Recognition of a bacterial OmpA-like domain by an antibody Fv

The surface that the antibody covered on this bacterial OmpA-like domain-containing protein was a stretch of helix and the loops around it. A proline lay at the start of the helix, an arginine and a glutamine followed along it, and aspartates in the loops flanked the site. None of the binders described here was made or assayed; their structures and binding effects are all computed predictions.

Target sequence: MYVNFDTDQTTIRPESEPTVAEVVTLLRQHPQLRLGVEGHTDNTGSPAHNRQLSQGRAQAVVAKLTQAGIATERLRAAGFGSDKPLVANDTEPHKAQNRRVELVKL

Starting Fv: VH: QVQLQQSGTELMRPGASVKISCKAFGYTFTSYGINWMKQRPGQGLDWIGYISPQLLLTTNNRKFKGKATLTVDRSSSTAYMELSSLTSEDSAVYYCARPRDKKTGLDYWGQGTLVTVSA VL: DIVLTQSPTYLAVSLGQRATISCRASESIPARLAEWLHWYQQKPGQPPKLLIYRVSNLASGIPARFSGSGSRTDFTLTINPVETDDVATYYCQQEGSDSSTFGSGTKLEIK

Co-folded model of the target and the binder:
Amino acid sequence: MYVNFDTDQTTIRPESEPTVAEVVTLLRQHPQLRLGVEGHTDNTGSPAHNRQLSQGRAQAVVAKLTQAGIATERLRAAGFGSDKPLVANDTEPHKAQNRRVELVKL
Amino acid sequence: QVQLQQSGTELMRPGASVKISCKAFGYTFTSYGINWMKQRPGQGLDWIGYISPQLLLTTNNRKFKGKATLTVDRSSSTAYMELSSLTSEDSAVYYCARPRDKKTGLDYWGQGTLVTVSA
Amino acid sequence: DIVLTQSPTYLAVSLGQRATISCRASESIPARLAEWLHWYQQKPGQPPKLLIYRVSNLASGIPARFSGSGSRTDFTLTINPVETDDVATYYCQQEGSDSSTFGSGTKLEIK
């Protein structure tokens, strides 16, 4: 599951709000489920900037989930900068796909 | 025109703390992170850390953990670095700097702040 | 922790000749980070001035007689031809995700 972002933003795009709602439902239905909240960037920026931005994205998703009542200990935030692209960073549509948070089962 | 203006020379005693400022002009302060560097007399450069005014996140060189604390004040477009528990090893010129854009090295540097810690 | 060792520490070059400054990383750098290697010039009493960013890109306002090259662990700054204004200390810098490192420095003089 992916939550997407605009360039240099940690604000969750409106079209990703249904995905966040789905994740909340999933976590409520499975009380033992724990998720990794993994932030990512495209390749536009320095390594230090991208590391901080990806961490900020992960934290923004964690904040959304905890505001919906999910216990913080069920969530593990991490930022990967541009180290793990989903697709090549060769076009703007591809870069947009890389500007994401991945929700992965722990 | 982009400019980083640092506070003036600090003459300090061992054990004290000092807070030096880096005021930004000519751009949107939250658009770029601020890097801090240390240079002892006649020596090379040590990177202290990086702070994002947008994210309010810091990345600190492990070597300076507990020594240097980075903060920003968005309302005054100013970055700060506080040095604690000063010793003679902290006597140096300290610089703030930012890149010109996301793809460059550090294009814009403050003029430097001399900190002297006397016995 | 990456250490950047520059050579030579001191370099004396005749006006009009080529100067070559080396920067070597103490360990292999991941390919995606290796390009984040920059070069700076510093004159006494002044902050460093960016010359070359991301290995080989000339910074704004820097003359074309400065050039950079290299990959992975070995990087080179070339000044050709050397002019009197080039008397300075030169530093390389490697940016990483969680750290940044400056090289040991090379002082250029005219002989």

The prefixes H: and L: mark the binder's heavy and light chains, and target residues carry no prefix. Numbering is sequential along each chain.

In the starting model, CDR-H2 surrounded Q52. H:Y50, H:L55 and H:L57 lay against it, while H:T59 and the backbone of H:L57 hydrogen-bonded to it. H:K102 formed a salt bridge with D8, and H:Q54 bonded to the backbone of that aspartate. On the light chain, L:L33, L:W36, L:E95 and L:S97 enclosed P47, L:D98 paired with R51, and L:R32 paired with D83. Each candidate was built from the best design so far, called the reference, and compared with it.

In the candidate carrying H:L57D and L:S97D, predicted recognition of the target was far poorer than in the reference. H:L57 had rested on Q52, and L:S97 on P47 and R51. With both replaced by short carboxylates, no reliable binding arrangement emerged, and the pairing left open which edit was responsible.

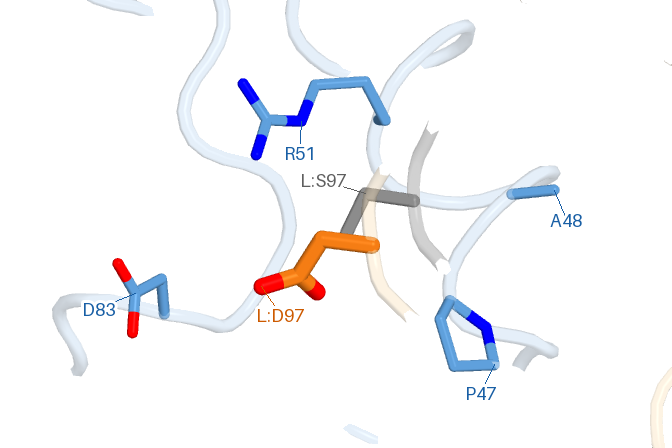
L:S97D near P47, A48, R51 and D83, with the old side chain gray, the new one orange and target residues blue. Each close-up shows one of several predicted models, with close polar atoms joined by dashes; some don't hold up in repeat predictions, and the text doesn't count them.

As for L:L33Q with L:W36F, the binder ended up binding much worse in the prediction. The glutamine only grazed P47 and D83, whereas leucine had sat against the proline. Phenylalanine kept the tryptophan's contacts with S46 and P47 but missed G45, and L:R32 no longer lay against D83. Together the edits probably thinned the nonpolar cover over the start of the helix.

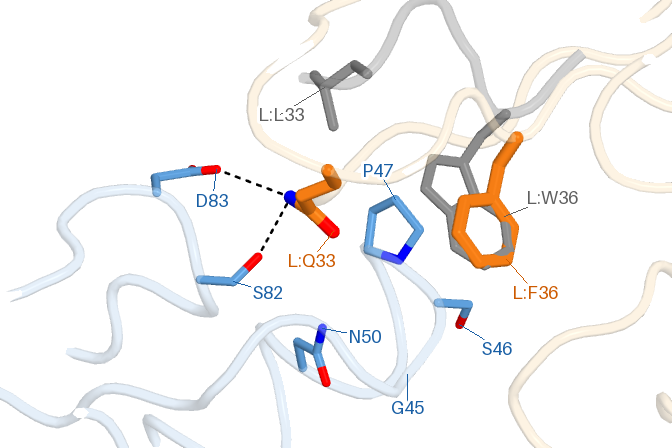
L:W36F and L:L33Q with G45, S46, P47 and D83.

With H:L55G and L:E95N introduced, the computed affinity fell sharply. Glycine removed the side chain that had leaned on Q52, and asparagine shortened and neutralized the one beside P47. The complex could no longer be modelled with confidence, and either loss might have been the cause.

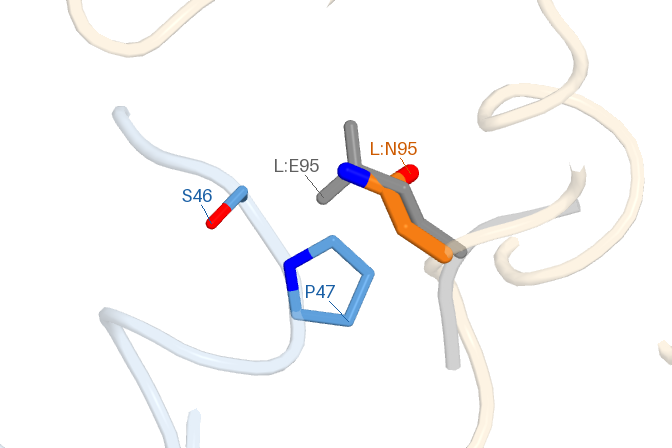
L:E95N beside S46 and P47, with the variant superimposed on the earlier design's pose.

The takeaway for H:L55W with L:S97M was that predicted binding deteriorated severely. Both edits added bulk, the first beside Q52 and the second beside P47 and R51. Crowding was a plausible reason, but there was no trustworthy bound structure in which to check it.

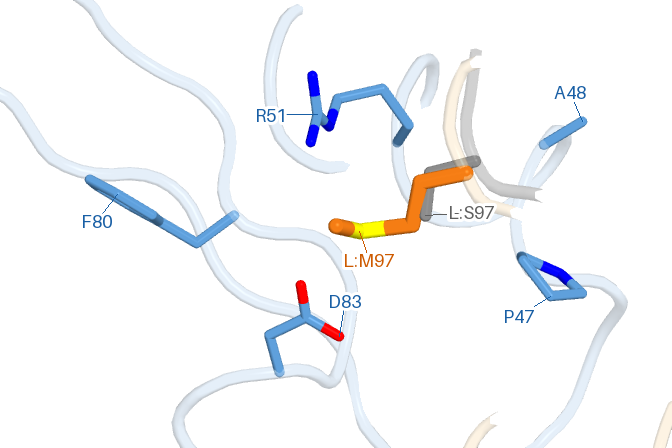
L:S97M near P47, A48, R51, F80 and D83.

When H:L57D was made alone, the binder was predicted to bind far worse. Again no dependable complex formed, so this edit was enough to account for the first candidate's result, leaving L:S97D unjudged. Aspartate is costly to strip of water, and Q52, which the leucine had covered, offered no positive charge in return.

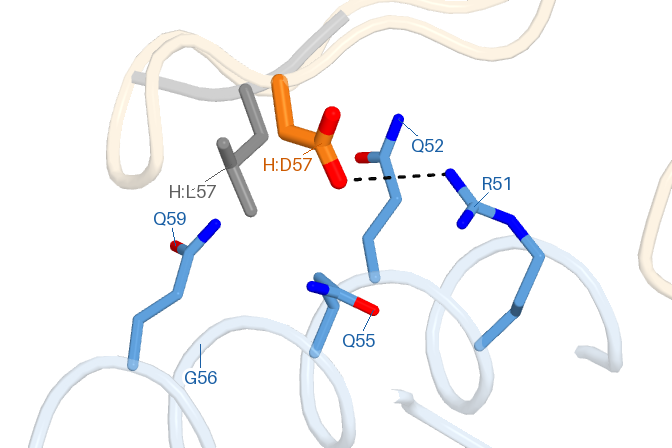
H:L57D near R51, Q52, Q55, G56 and Q59.

In the H:L57Y and L:D98W candidate, modelled recognition was much poorer than in the reference. A rigid ring replaced the leucine on Q52, and tryptophan removed the charge that had paired with R51. The binder found no convincing position on the target, and the two effects could not be separated.

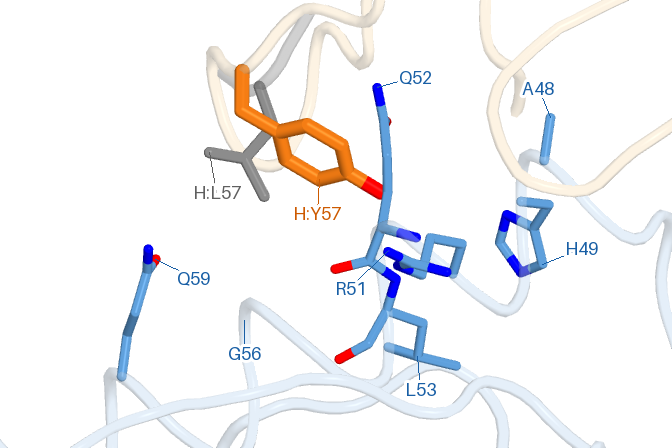
H:L57Y near R51, Q52 and G56, with the variant overlaid on the earlier design's pose.

As for H:L57M, the binder ended up with better predicted binding. Methionine preserved the backbone hydrogen bond and side-chain contact with Q52, and also reached Q55, about a turn farther along the helix. Its long, unbranched side chain apparently could lie along both glutamines without burying a charge. This candidate became the reference.

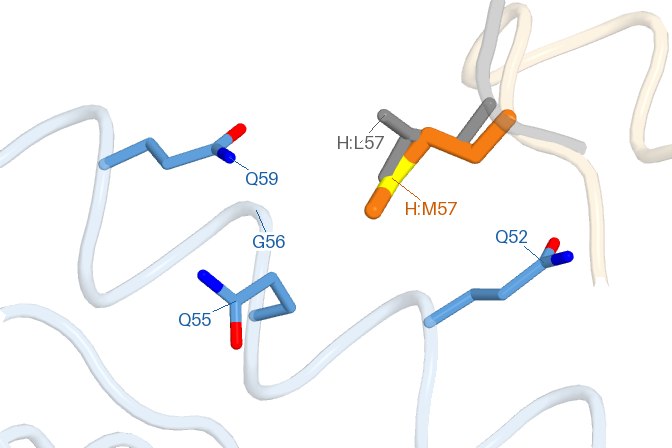
H:L57M with Q52, Q55, G56 and Q59.

With H:M57L and L:L33S introduced, predicted affinity dropped steeply. The reversion removed the methionine that had reached Q55, serine replaced the leucine on P47, and no credible complex remained. Because the starting design had docked with H:L57 in place, the loss of a defined binding mode pointed to L:L33S.

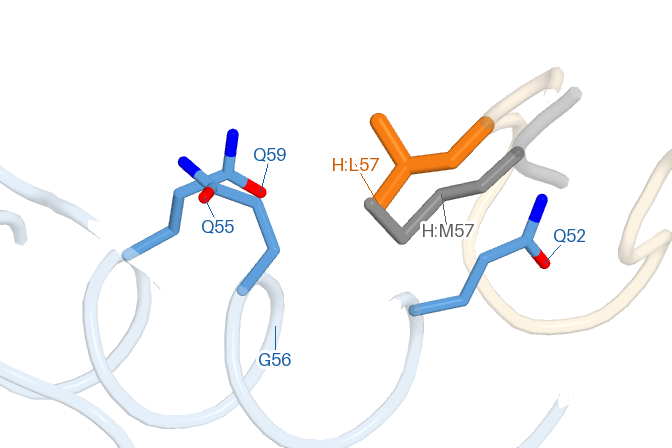
H:M57L near Q52, Q55, G56 and Q59.

For L:R32H with L:S97E, the takeaway was that computed binding improved. In the reference, L:R32 had touched D83 and hydrogen-bonded to its backbone; histidine kept the contact and bonded to the aspartate side chain. Glutamate retained the serine's contacts with P47 and R51 and added a salt bridge to R51, though it also brought negative charge near D83. The new bridge was a likely contributor, but neither edit had been tried alone. Both were carried forward.

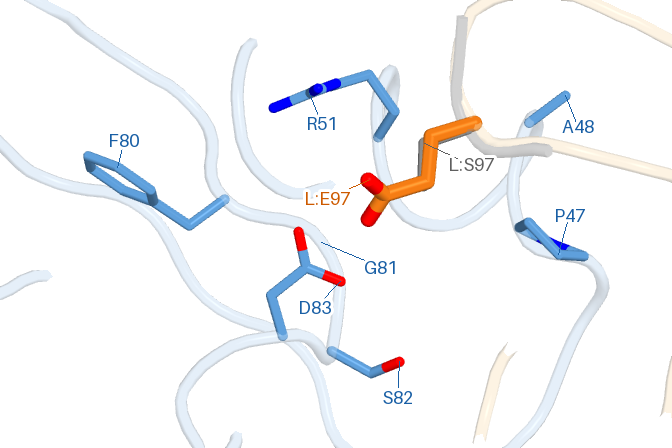
L:S97E among P47, A48, R51, F80 and D83.

When H:M57Y and L:D98Y were made, the binder was expected to bind much worse. H:Y57 touched Q55 and hydrogen-bonded to R51 but let go of Q52, while L:Y98 rested against R51 without the former salt bridge. The hydrogen bonds from H:T59 to Q52 and from H:Q54 to D8 also disappeared. New contacts made by H:L55 and H:K102 apparently did not make up for this disruption.

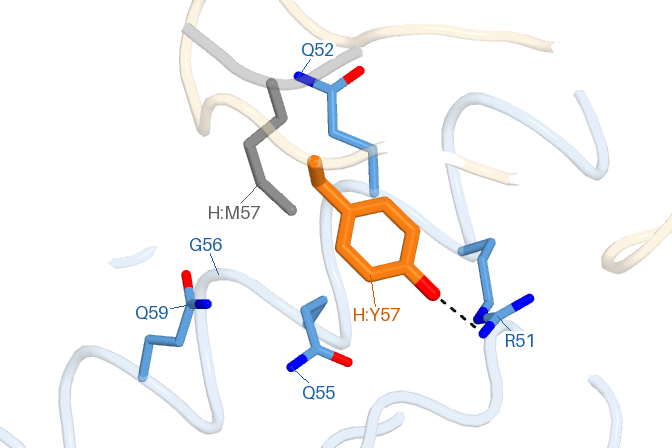
H:M57Y with R51, Q52, Q55, G56 and Q59.

In the L:L33G candidate, predicted recognition was poorer than in the reference. Glycine lost the leucine's contact with P47 and merely brushed N43. L:H32 now lay against P47 instead of D83, and L:E95 came away from the proline. As with the earlier glutamine and serine, the result suggested that this position needed a nonpolar side chain to cover the proline ring.

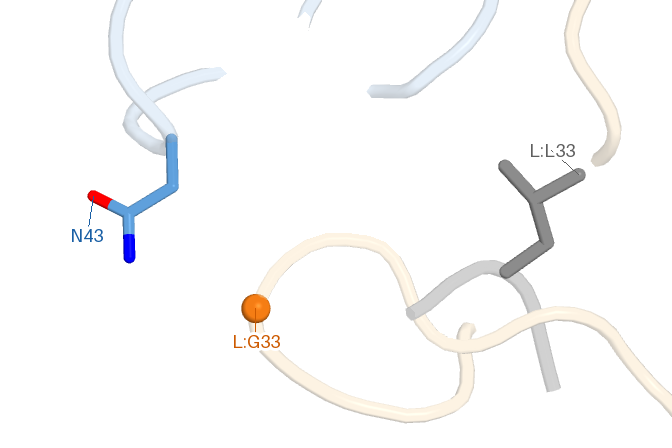
L:L33G near N43, with the old binder superimposed on the new pose.

As for H:L55I, the binder ended up binding worse in the model. Isoleucine still met Q52 and additionally touched L53, so the contacts did not explain the decline. Branching close to the backbone may have suited this loop less well than leucine's shape.

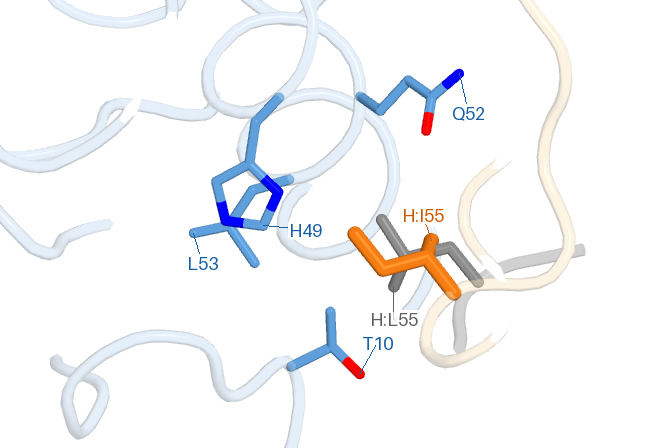
H:L55I with T10, H49, Q52 and L53.

With H:M57I introduced, the computed affinity fell. The backbone hydrogen bond and side-chain contact with Q52 survived, but the shorter residue no longer reached Q55. Leucine had lacked the same contact, which supported the inference that methionine's advantage lay in spanning both glutamines.

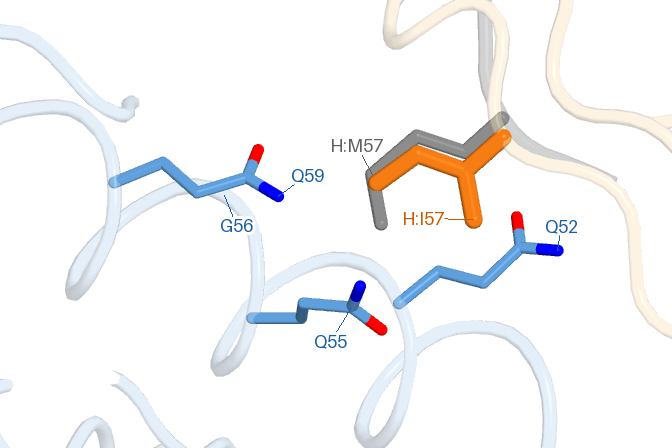
H:M57I near Q52, Q55, G56 and Q59.

The takeaway for H:S52N with L:E95F was a large deterioration in predicted binding. Asparagine, like the serine before it, made only glancing contact near Q52, and H:L55 lost its hold on that residue. Phenylalanine lay against S46 and A48 rather than P47. A new backbone hydrogen bond joined L:G96 to A48, but it seemingly did not offset the looser fit around Q52 and P47.

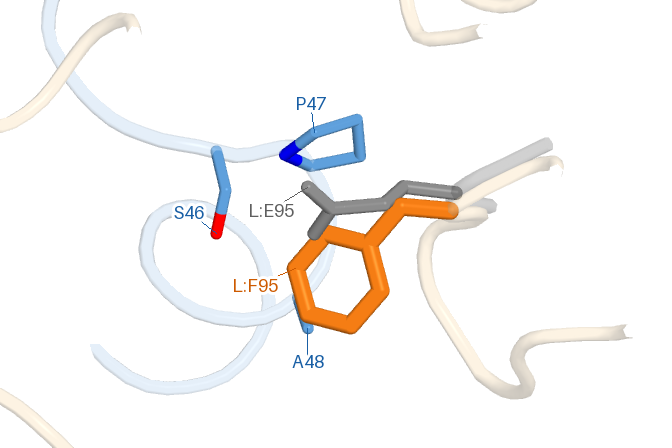
L:E95F beside S46, P47 and A48.

When L:E97I was made, the binder was predicted to bind far worse. Isoleucine still touched R51 but lost both the salt bridge and the contact with P47, while L:H32 and L:E95 loosened from D83 and P47, respectively. This single edit showed the importance of the glutamate, whose pairing with R51 probably outweighed any repulsion from D83.

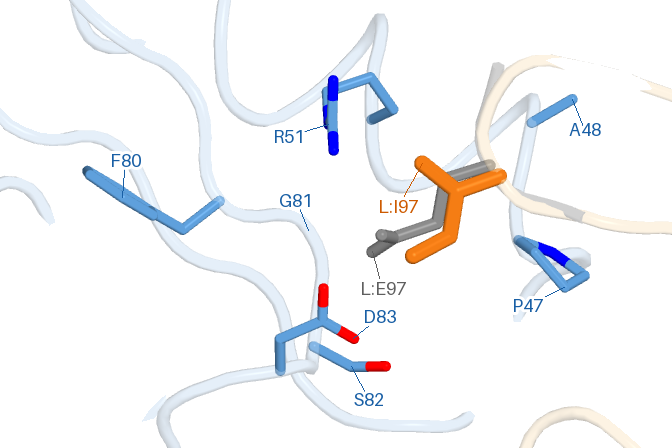
L:E97I among P47, A48, R51, F80 and D83.

In the candidate with H:L106P and L:I29L, modelled recognition was improved over the reference. Neither position touched the target consistently, before or after. Elsewhere, L:G96 gained the backbone hydrogen bond to A48 and L:E95 left P47. The edits may have adjusted the shapes of CDR-H3 and CDR-L1, but the contacts did not establish a cause, since that same bond had appeared in a much poorer candidate. Both edits entered the reference.

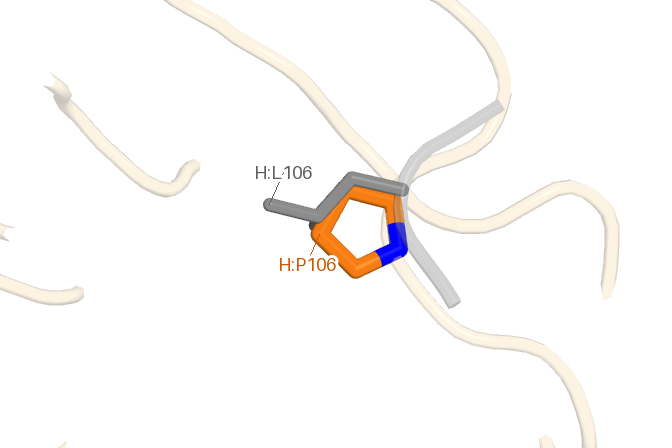
H:L106P, with no target residue close enough to be drawn.

As for H:L55I on this new reference, the binder ended up with weaker predicted binding. Isoleucine again added L53 to the contact with Q52, and the backbone of H:Y50 gained a hydrogen bond to Q52. The preference for leucine thus held in both backgrounds, and added contacts were no guarantee of a better fit.

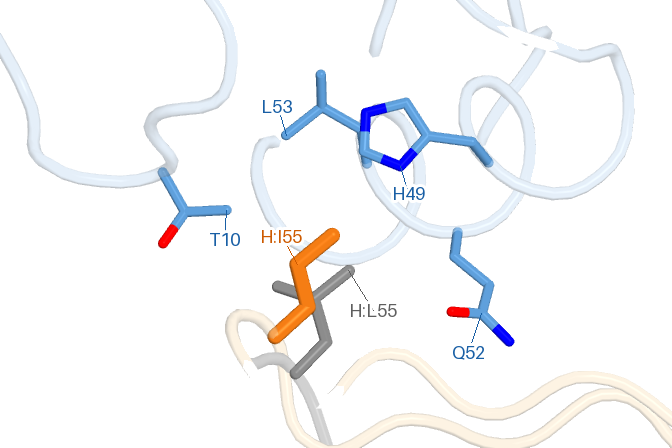
H:L55I in the updated reference, with T10, H49, Q52 and L53.

With H:S52G and H:L55F introduced, the expected affinity fell a long way. The glycine backbone hydrogen-bonded to Q52, which serine had scarcely reached, but phenylalanine lay against T10 instead of Q52. The bonds from H:Q54 to D8 and from L:G96 to A48 were lost. A more flexible loop and a larger side chain may together have shifted the binder on the helix.

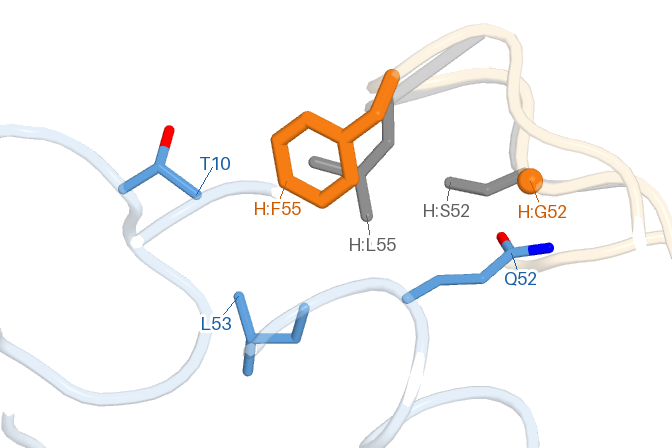
H:L55F and H:S52G with T10, Q52 and L53.

The best design overall was therefore the reference carrying H:L57M, H:L106P, L:I29L, L:R32H and L:S97E. It was predicted to bind far better than the starting Fv, and its interface was modelled with confidence.

Final Fv: VH: QVQLQQSGTELMRPGASVKISCKAFGYTFTSYGINWMKQRPGQGLDWIGYISPQLLMTTNNRKFKGKATLTVDRSSSTAYMELSSLTSEDSAVYYCARPRDKKTGPDYWGQGTLVTVSA VL: DIVLTQSPTYLAVSLGQRATISCRASESLPAHLAEWLHWYQQKPGQPPKLLIYRVSNLASGIPARFSGSGSRTDFTLTINPVETDDVATYYCQQEGEDSSTFGSGTKLEIK

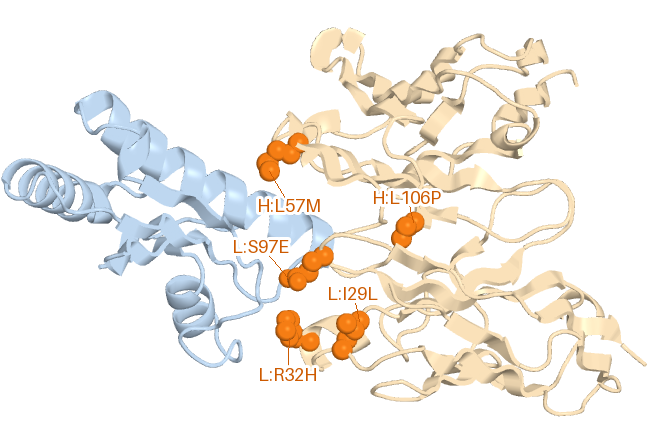
The whole final complex, with the target pale blue, the binder pale orange and side chains that differ from the start shown as orange spheres.

The predictions favored a binder that held the helix at Q52, P47 and R51. Around Q52 they favored H:Y50, the hydrogen bond from H:T59, leucine at H:55, and a flexible, uncharged methionine at H:57 that extended to Q55. Over P47 they favored the nonpolar cover of L:L33 and L:W36, and at R51 the carboxylates of L:E97 and L:D98. At the edges, H:Q54 and H:K102 engaged D8, and L:H32 hydrogen-bonded to D83. L:H32, H:P106 and L:L29 were supported only as members of paired edits.

The changes to avoid, on the same computed evidence, were aspartate at H:57, isoleucine at H:55 or H:57, a small or polar residue at L:33, and a nonpolar replacement for L:E97. Aromatic rings at H:55, H:57, L:95 and L:98 also fared badly, although always alongside another edit. Overall, the predictions favored side chains that followed the helix closely and met R51 with opposite charge over those that merely added bulk.